Biochemist: How does a binder grip a surface where polar amides and charged groups lie among greasy side chains? Burying a polar group costs water contacts that something must replace.

Structural biologist: That is the problem posed by this patch of strands and loops on aspartate 1-decarboxylase. Every structure and outcome here is computed, and none is confirmed by experiment.

Biochemist: The target sequence is: MNISLLRTKIHRATVTGADLNYEGSVSICPDLIKASGLLMNERVDIYNCNNGARFSTYVIKGKKGEICLNGAAARHVQKGDLVIICSYCGLSMDEAKKHEPTVVFVNAKNKVTEKRKEDRKNNK

The starting binder, a nanobody, is: EVQLVESGGGLVQAGGSLRLSCAASGSVSSGDTLGWYRQAPGKQRVVVASIINDEHIYYSNSVKGRFTISRDNAKNTVYLQMNSLKPEDTAVYYCWLFSLGLRDYWGQGTQVTVSS

Predicted complex (target, then binder):
């Protein structure tokens, strides 16, 4: 039996732009891609902490410090909003028991301030 | 579990002011979002204002400059000061908490009616 678990999360990144181009995606700073282990074109769920919007899109490489919502996703954000960017994975029960999701914390400039593997243990 | 209780709604003339309060109880963190949505008759519920950790404040464009959100962390209470009220502000106002666990919590709502 496989279950869905949090794979990685970028916690409270600051939206730097919204581009209404037709093709939807999220442009993510390369340092955050590296720290989170997100892959190009990986599906992510995004939660807007300011307005409560919840939507899905896929990852593309952005510029340094960038978090830009493109296409239809741009309608869900304003520059300066805080977003949580999550990826989930399907794991067997045995894998799930050993799984520790990656959590990346950032400052207002989207620079990594902390990285750890215990978000689920800390989420009471 | 989080419980939210609103107060301060009522009837007011256009140009007037009201102050809404929402007391949050249960497991509430200063890092949780506290805020307000409103739902006008026949419309969808939309965000009005929110505050995170006393630092990140959001206002919808329709209320910016007229409404002020604030938070008292010692009381786990969020306030919405509504000035220069317009008939278009008539709605049920809902207290909203978005937790660090990615869950929404809602109050029962308080009616605000602005007469012309």
């Amino acid at each position: 039996m496989n279950i869905s678990l949090l794979r990685t999360k970028i916690h409270r990144a600051t939206v730097t732009g919204a581009d209404l181009n037709y093709e939807g995606s999220v442009s993510i700073c390369p340092d955050l891609i590296k720290a989170s282990g997100l892959l190009m074109n990986e599906r992510v769920d995004i939660y807007n902490c300011n307005n409560g919007a919840r939507f899905s899109t896929y990852v593309i490489k952005g510029k340094k410090g960038e978090i830009c919502l493109n296409g239809a996703a741009a309608r869900h954000v304003q520059k300066g909003d805080l977003v949580i960017i999550c990826s989930y994975c399907g794991l067997s029960m045995d894998e799930a028991k050993k799984h520790e999701p990656t959590v990346v914390f950032v400052n207002a400039k989207n620079k990594v301030t902390e990285k750890r593997k215990e978000d689920r243990k800390n989420n009471k | 579990e989080v419980q939210l209780v609103e107060s301060g709604g009522g009837l007011v003339q256009a140009g007037g002011s009201l102050r809404l309060s929402c007391a949050a109880s249960g497991s509430v963190s200063s890092g949780d979002t506290l805020g307000w949505y409103r739902q006008a008759p026949g419309k969808q519920r939309v965000v009005v204002a929110s505050i995170i950790n006393d630092e990140h404040i959001y206002y919808s464009n329709s209320v910016k400059g007229r409404f002020t959100i604030s938070r008292d962390n010692a009381k786990n209470t969020v306030y919405l000061q509504m000035n220069s009220l317009k008939p278009e502000d008539t709605a049920v106002y809902y207290c909203w908490l978005f937790s660090l666990g990615l869950r929404d919590y809602w109050g029962q709502g308080t009616q605000v009616t602005v007469s012309s």

Numbering runs sequentially along each chain, with no antibody scheme. Would you expect the binder substitution L102M, in CDR3, to destabilise the complex?

Structural biologist: No, the complex is likely stabilised. The starting design cannot be placed reliably, whereas this variant docks with M102 against the target's Y47, I84 and C86. Flexible methionine plausibly moulds to that hydrophobic patch better than branched leucine. The variant becomes the parent sequence, the best so far, on which we build.

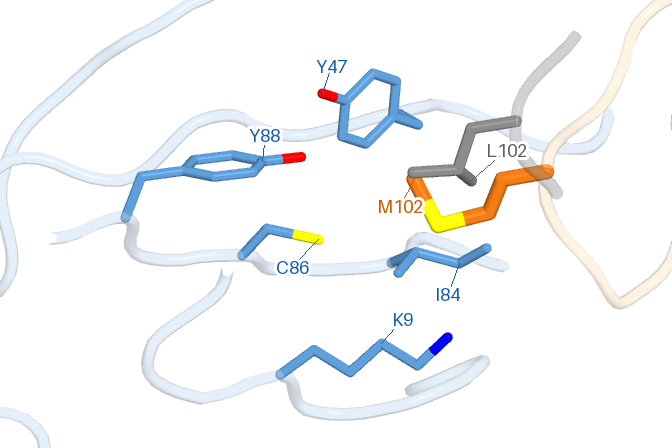
L102M beside target Y47, I84 and C86, with the old side chain gray, the new one orange and target residues blue. Dashes in these pictures mark polar contacts in a single prediction; some don't hold up in repeat predictions, and the text doesn't count them.

Biochemist: Should I expect T33D, in CDR1, to leave binding intact or change it?

Structural biologist: Change it, much for the worse, by prediction. T33 hydrogen-bonds to the backbone of target C49, and with aspartate the binder has no dependable placement. A carboxylate probably substitutes poorly for a neutral hydroxyl that can donate a hydrogen bond.

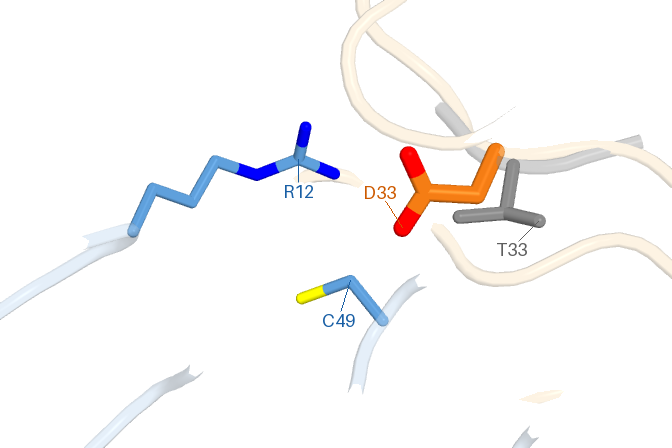
T33D laid onto the parent's pose, with target R12 and C49.

Biochemist: After D104Q, in CDR3, does the binder bind more or less avidly?

Structural biologist: Far less avidly, the model suggests. D104 forms a salt bridge with target R54. Neutral glutamine cannot supply that charge pairing, which may be why the docking becomes uncertain.

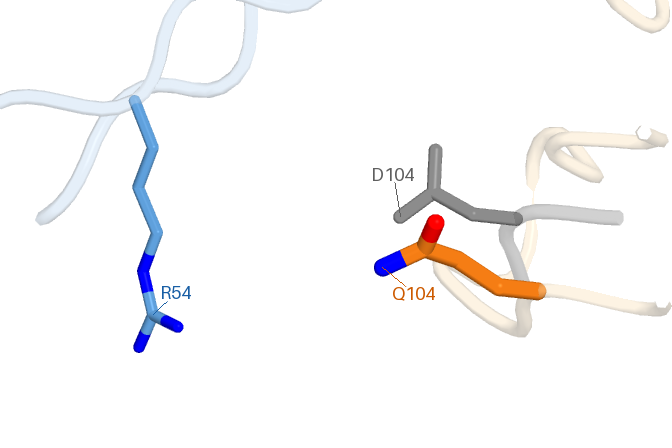
D104Q with target R54.

Biochemist: Is W96H, also in CDR3, expected to enhance or reduce affinity?

Structural biologist: It is expected to reduce it. W96 lies against target N51 and G52, while the histidine variant finds no clear position. A smaller, more polar ring presumably covers that stretch less well.

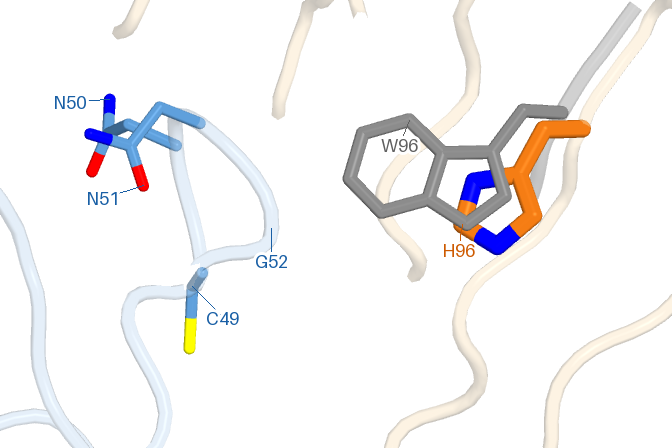
W96H with target C49, N50, N51 and G52.

Biochemist: Would you expect Y58L, in CDR2, to loosen the binder's hold?

Structural biologist: Yes, the predicted hold loosens. Y58 rests on target N50 and N51, and with leucine the arrangement is unresolved. A shorter, forked side chain may lack the reach or shape for this spot.

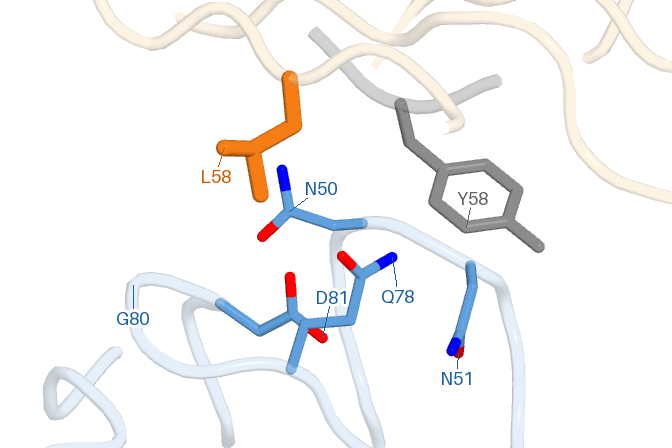
Y58L with target N50, N51, Q78 and G80.

Biochemist: Can you tell me whether G31S, in CDR1, improves affinity?

Structural biologist: No, predicted affinity is about steady. Glycine and serine both hydrogen-bond to target R12 through their backbone, so the added side chain seems incidental. The parent sequence keeps glycine.

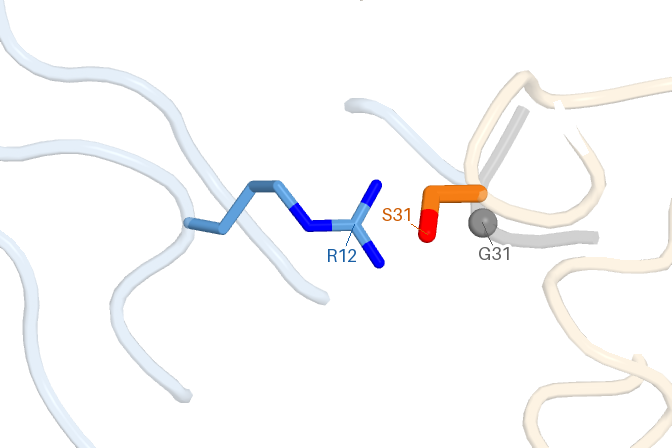
G31S with target R12.

Biochemist: Would T33W destabilise the complex?

Structural biologist: Yes, it is likely destabilised, and severely. Threonine's bond to the target C49 backbone gives way to a complex that cannot be modelled with confidence. Tryptophan is probably too bulky. Taken with aspartate, this suggests a need for a small, neutral hydrogen-bonding group.

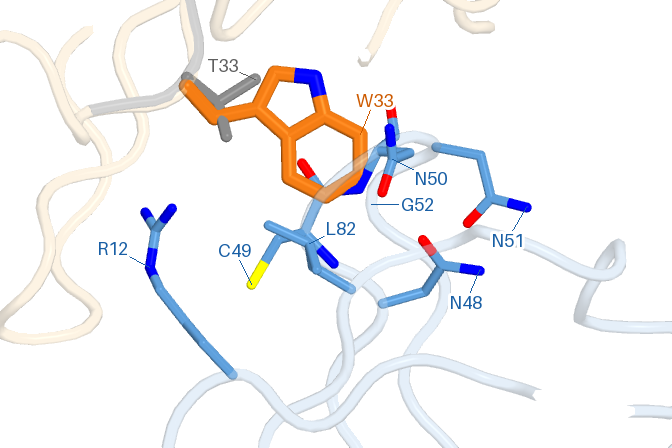
T33W laid onto the parent's pose, with target R12, C49, N50 and L82.

Biochemist: Does H56T, in CDR2, leave binding intact or change it?

Structural biologist: The prediction is a change for the worse. H56 leans on target L82, and the threonine variant has no trustworthy docking. It may be too short to replace the ring's contact.

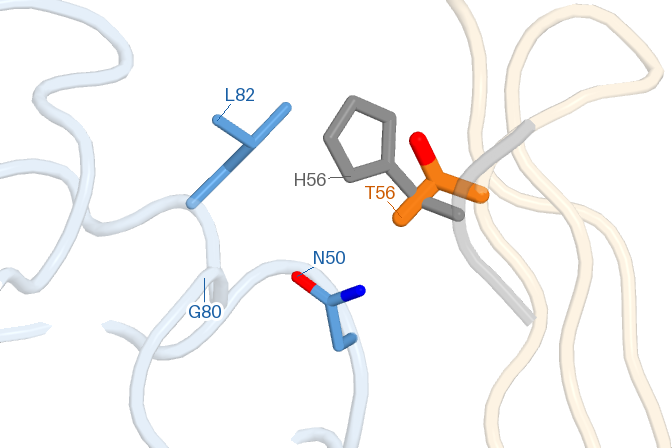
H56T with target N50, G80 and L82.

Biochemist: With S50A, in CDR2, is binding more or less avid?

Structural biologist: Much less avid, as computed. The binder's S50 hydrogen-bonds to the backbone of target N50. Alanine lacks only the hydroxyl, yet the binder's placement becomes unreliable, which points to that bond as an anchor.

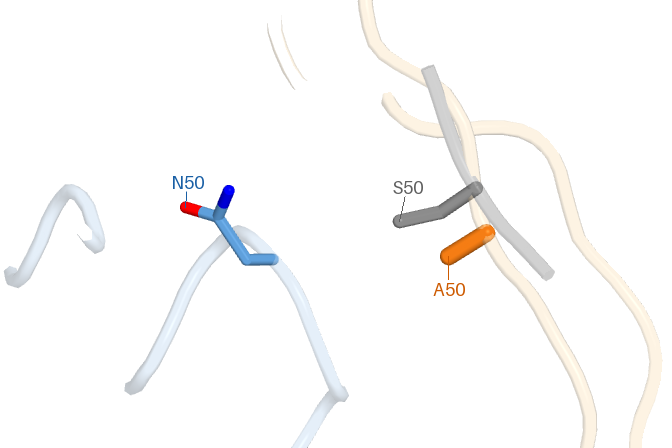
Binder substitution S50A with target N50.

Biochemist: Should I52V, in CDR2, enhance or reduce affinity?

Structural biologist: It is expected to reduce it sharply. The binder's I52 fits against target C49 and N50, and with valine no convincing arrangement emerges. Removing even one carbon may leave a gap in close packing.

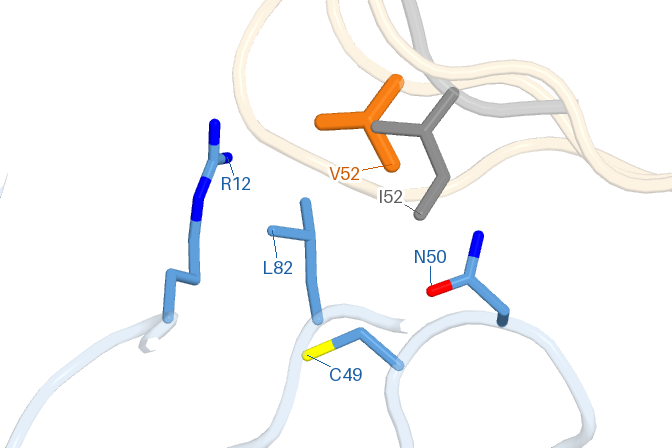
I52V with target C49, N50 and L82.

Biochemist: Would Y58M loosen the hold?

Structural biologist: No, it is predicted to tighten it. Where tyrosine touches target N50 and N51, methionine touches N50, Q78 and G80. The binder's S50 and H56 gain hydrogen bonds to target N50, and S50 also nestles against it, though binder L100 loses contact with target R12. A long, unbranched chain may reach along the surface and let its neighbours settle as leucine cannot. This is the new parent sequence.

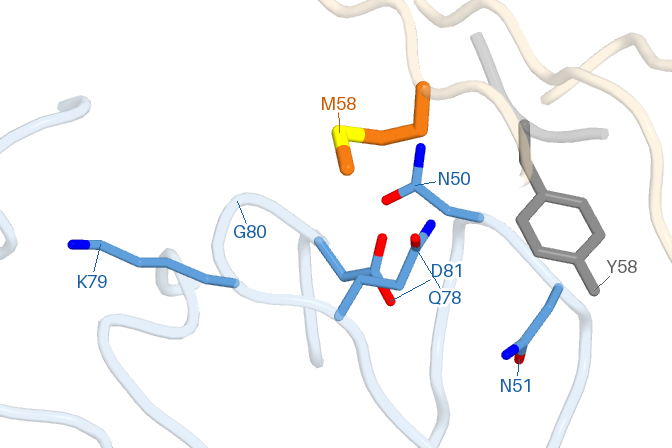
Y58M with target N50, N51, Q78 and G80.

Biochemist: Does N53I, in CDR2, improve affinity?

Structural biologist: No, predicted affinity drops. N53 only grazes target R12, and isoleucine makes no consistent contact. The contacts offer little explanation, but a greasy, beta-branched residue may suit this loop poorly.

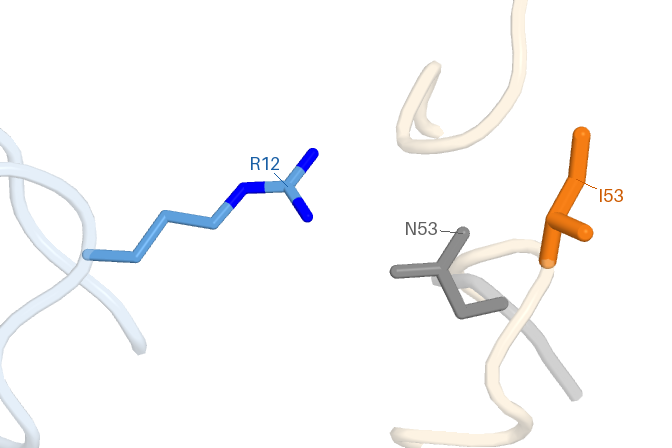
N53I with target R12.

Biochemist: Would you expect I52L to destabilise the complex?

Structural biologist: Yes, it is likely destabilised a great deal. I52 presses on target C49 in this parent, and leucine leaves the docking in doubt. Leucine has the same volume with its branch moved, so, together with valine, it implies that both size and shape matter.

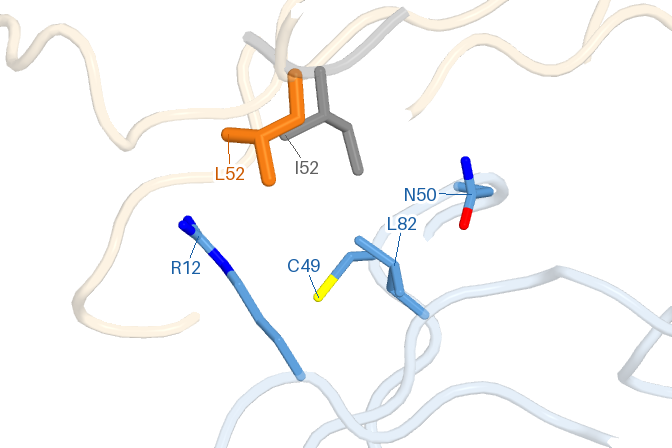
I52L with target C49, N50 and L82.

Biochemist: Should F98W, in CDR3, leave binding intact or change it?

Structural biologist: Change it for the better, according to the prediction. Phenylalanine covers target C49 and G52, and tryptophan keeps both while reaching Y47. The broader ring probably buries more surface. We carry it into the parent sequence.

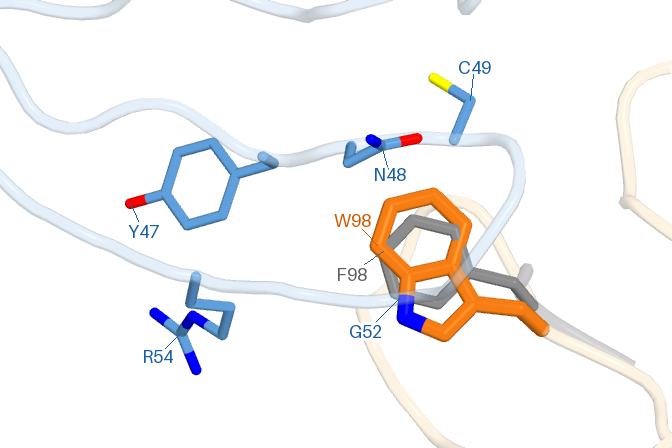
F98W with target Y47, C49 and G52.

Biochemist: After N53G, does the binder bind more or less avidly?

Structural biologist: More avidly, the model suggests. Asparagine's faint touch on target R12 goes and glycine makes no lasting contact, but the neighbouring binder I52 now meets target L82. Glycine may allow a loop shape that asparagine disfavours and isoleucine resists more strongly. This substitution joins the parent sequence too.

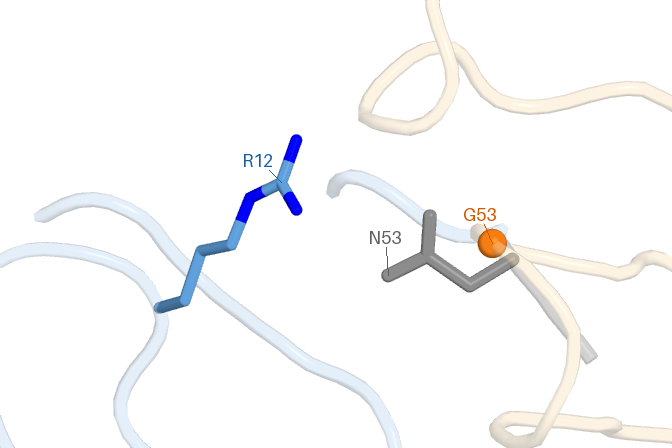
N53G with target R12.

Biochemist: Is G31E expected to enhance or reduce affinity?

Structural biologist: It is expected to do neither. The backbone hydrogen bond to target R12 persists, and glutamate forms no salt bridge with that arginine. As with serine, the side chain seems to matter little, and glycine stays.

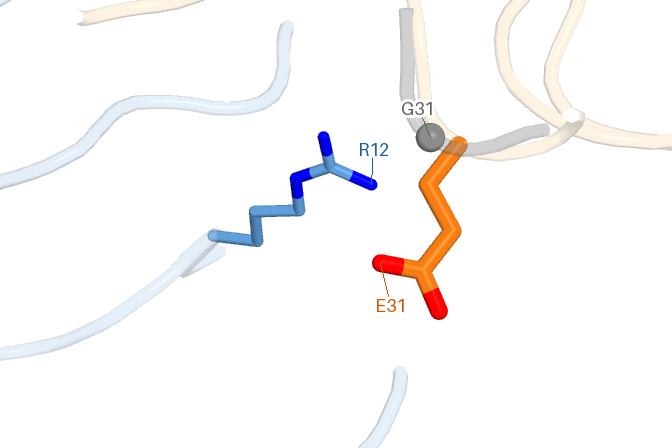
G31E with target R12.

Biochemist: Would D104Q loosen the hold of the present parent sequence?

Structural biologist: Yes, the predicted hold loosens, though less drastically than before. D104 now merely brushes target R54, and glutamine just skims target G52. The binder's M58 also trades target D81 for Q78. With no salt bridge to lose, the cause is less clear, although longer-range attraction to the arginine may still count. Aspartate stays.

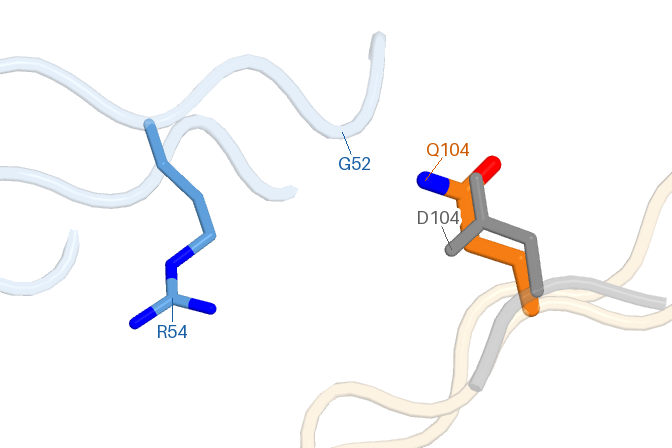
D104Q with target G52 and R54.

Biochemist: Which design comes out best overall?

Structural biologist: The one combining L102M, Y58M, F98W and N53G. It is predicted to bind far better than the start, with moderate confidence in its interface.

Its sequence is: EVQLVESGGGLVQAGGSLRLSCAASGSVSSGDTLGWYRQAPGKQRVVVASIIGDEHIMYSNSVKGRFTISRDNAKNTVYLQMNSLKPEDTAVYYCWLWSLGMRDYWGQGTQVTVSS

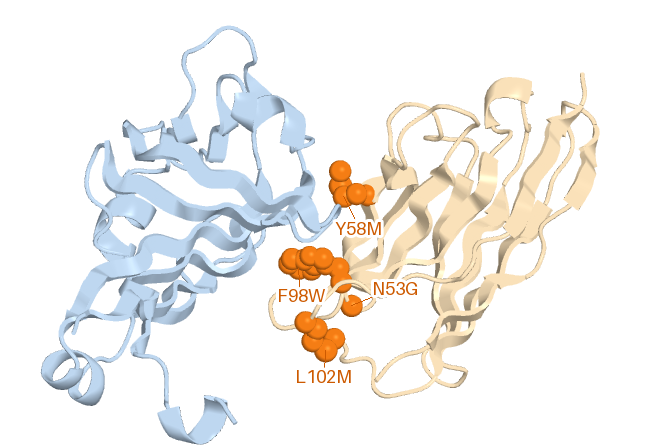
The final complex, with the target pale blue, the binder pale orange and side chains that differ from the start as orange spheres.

Biochemist: What does this target want from a binder?

Structural biologist: The predictions favor small hydrogen-bonding side chains surrounded by closely fitted packing, centred on the target's C49 to G52. Binder T33 and S50 supply hydroxyls to the backbone there. Binder H56 bonds to target N50 and the G80 backbone while resting on L82, and binder I52 fits against target C49 and L82. Large aromatics suit binder positions 96 and 98, flexible methionine suits 58, and glycine suits 53.

Methionine is also favored at binder position 102, although in the final model it is L100 that covers target Y47 and I84. The binder's framework Y37 and V47 meet target N51, and its Y59 backbone bonds to target Q78, but these positions, like L100, are untested. Binder position 31 reaches target R12 through its backbone and tolerates both serine and glutamate.

On the binder, the predictions argue against negative charge or bulk at 33, removing the hydroxyl at 50, reshaping I52, shrinking the rings at 56 or 96, placing isoleucine at 53 or leucine at 58, and neutralising D104.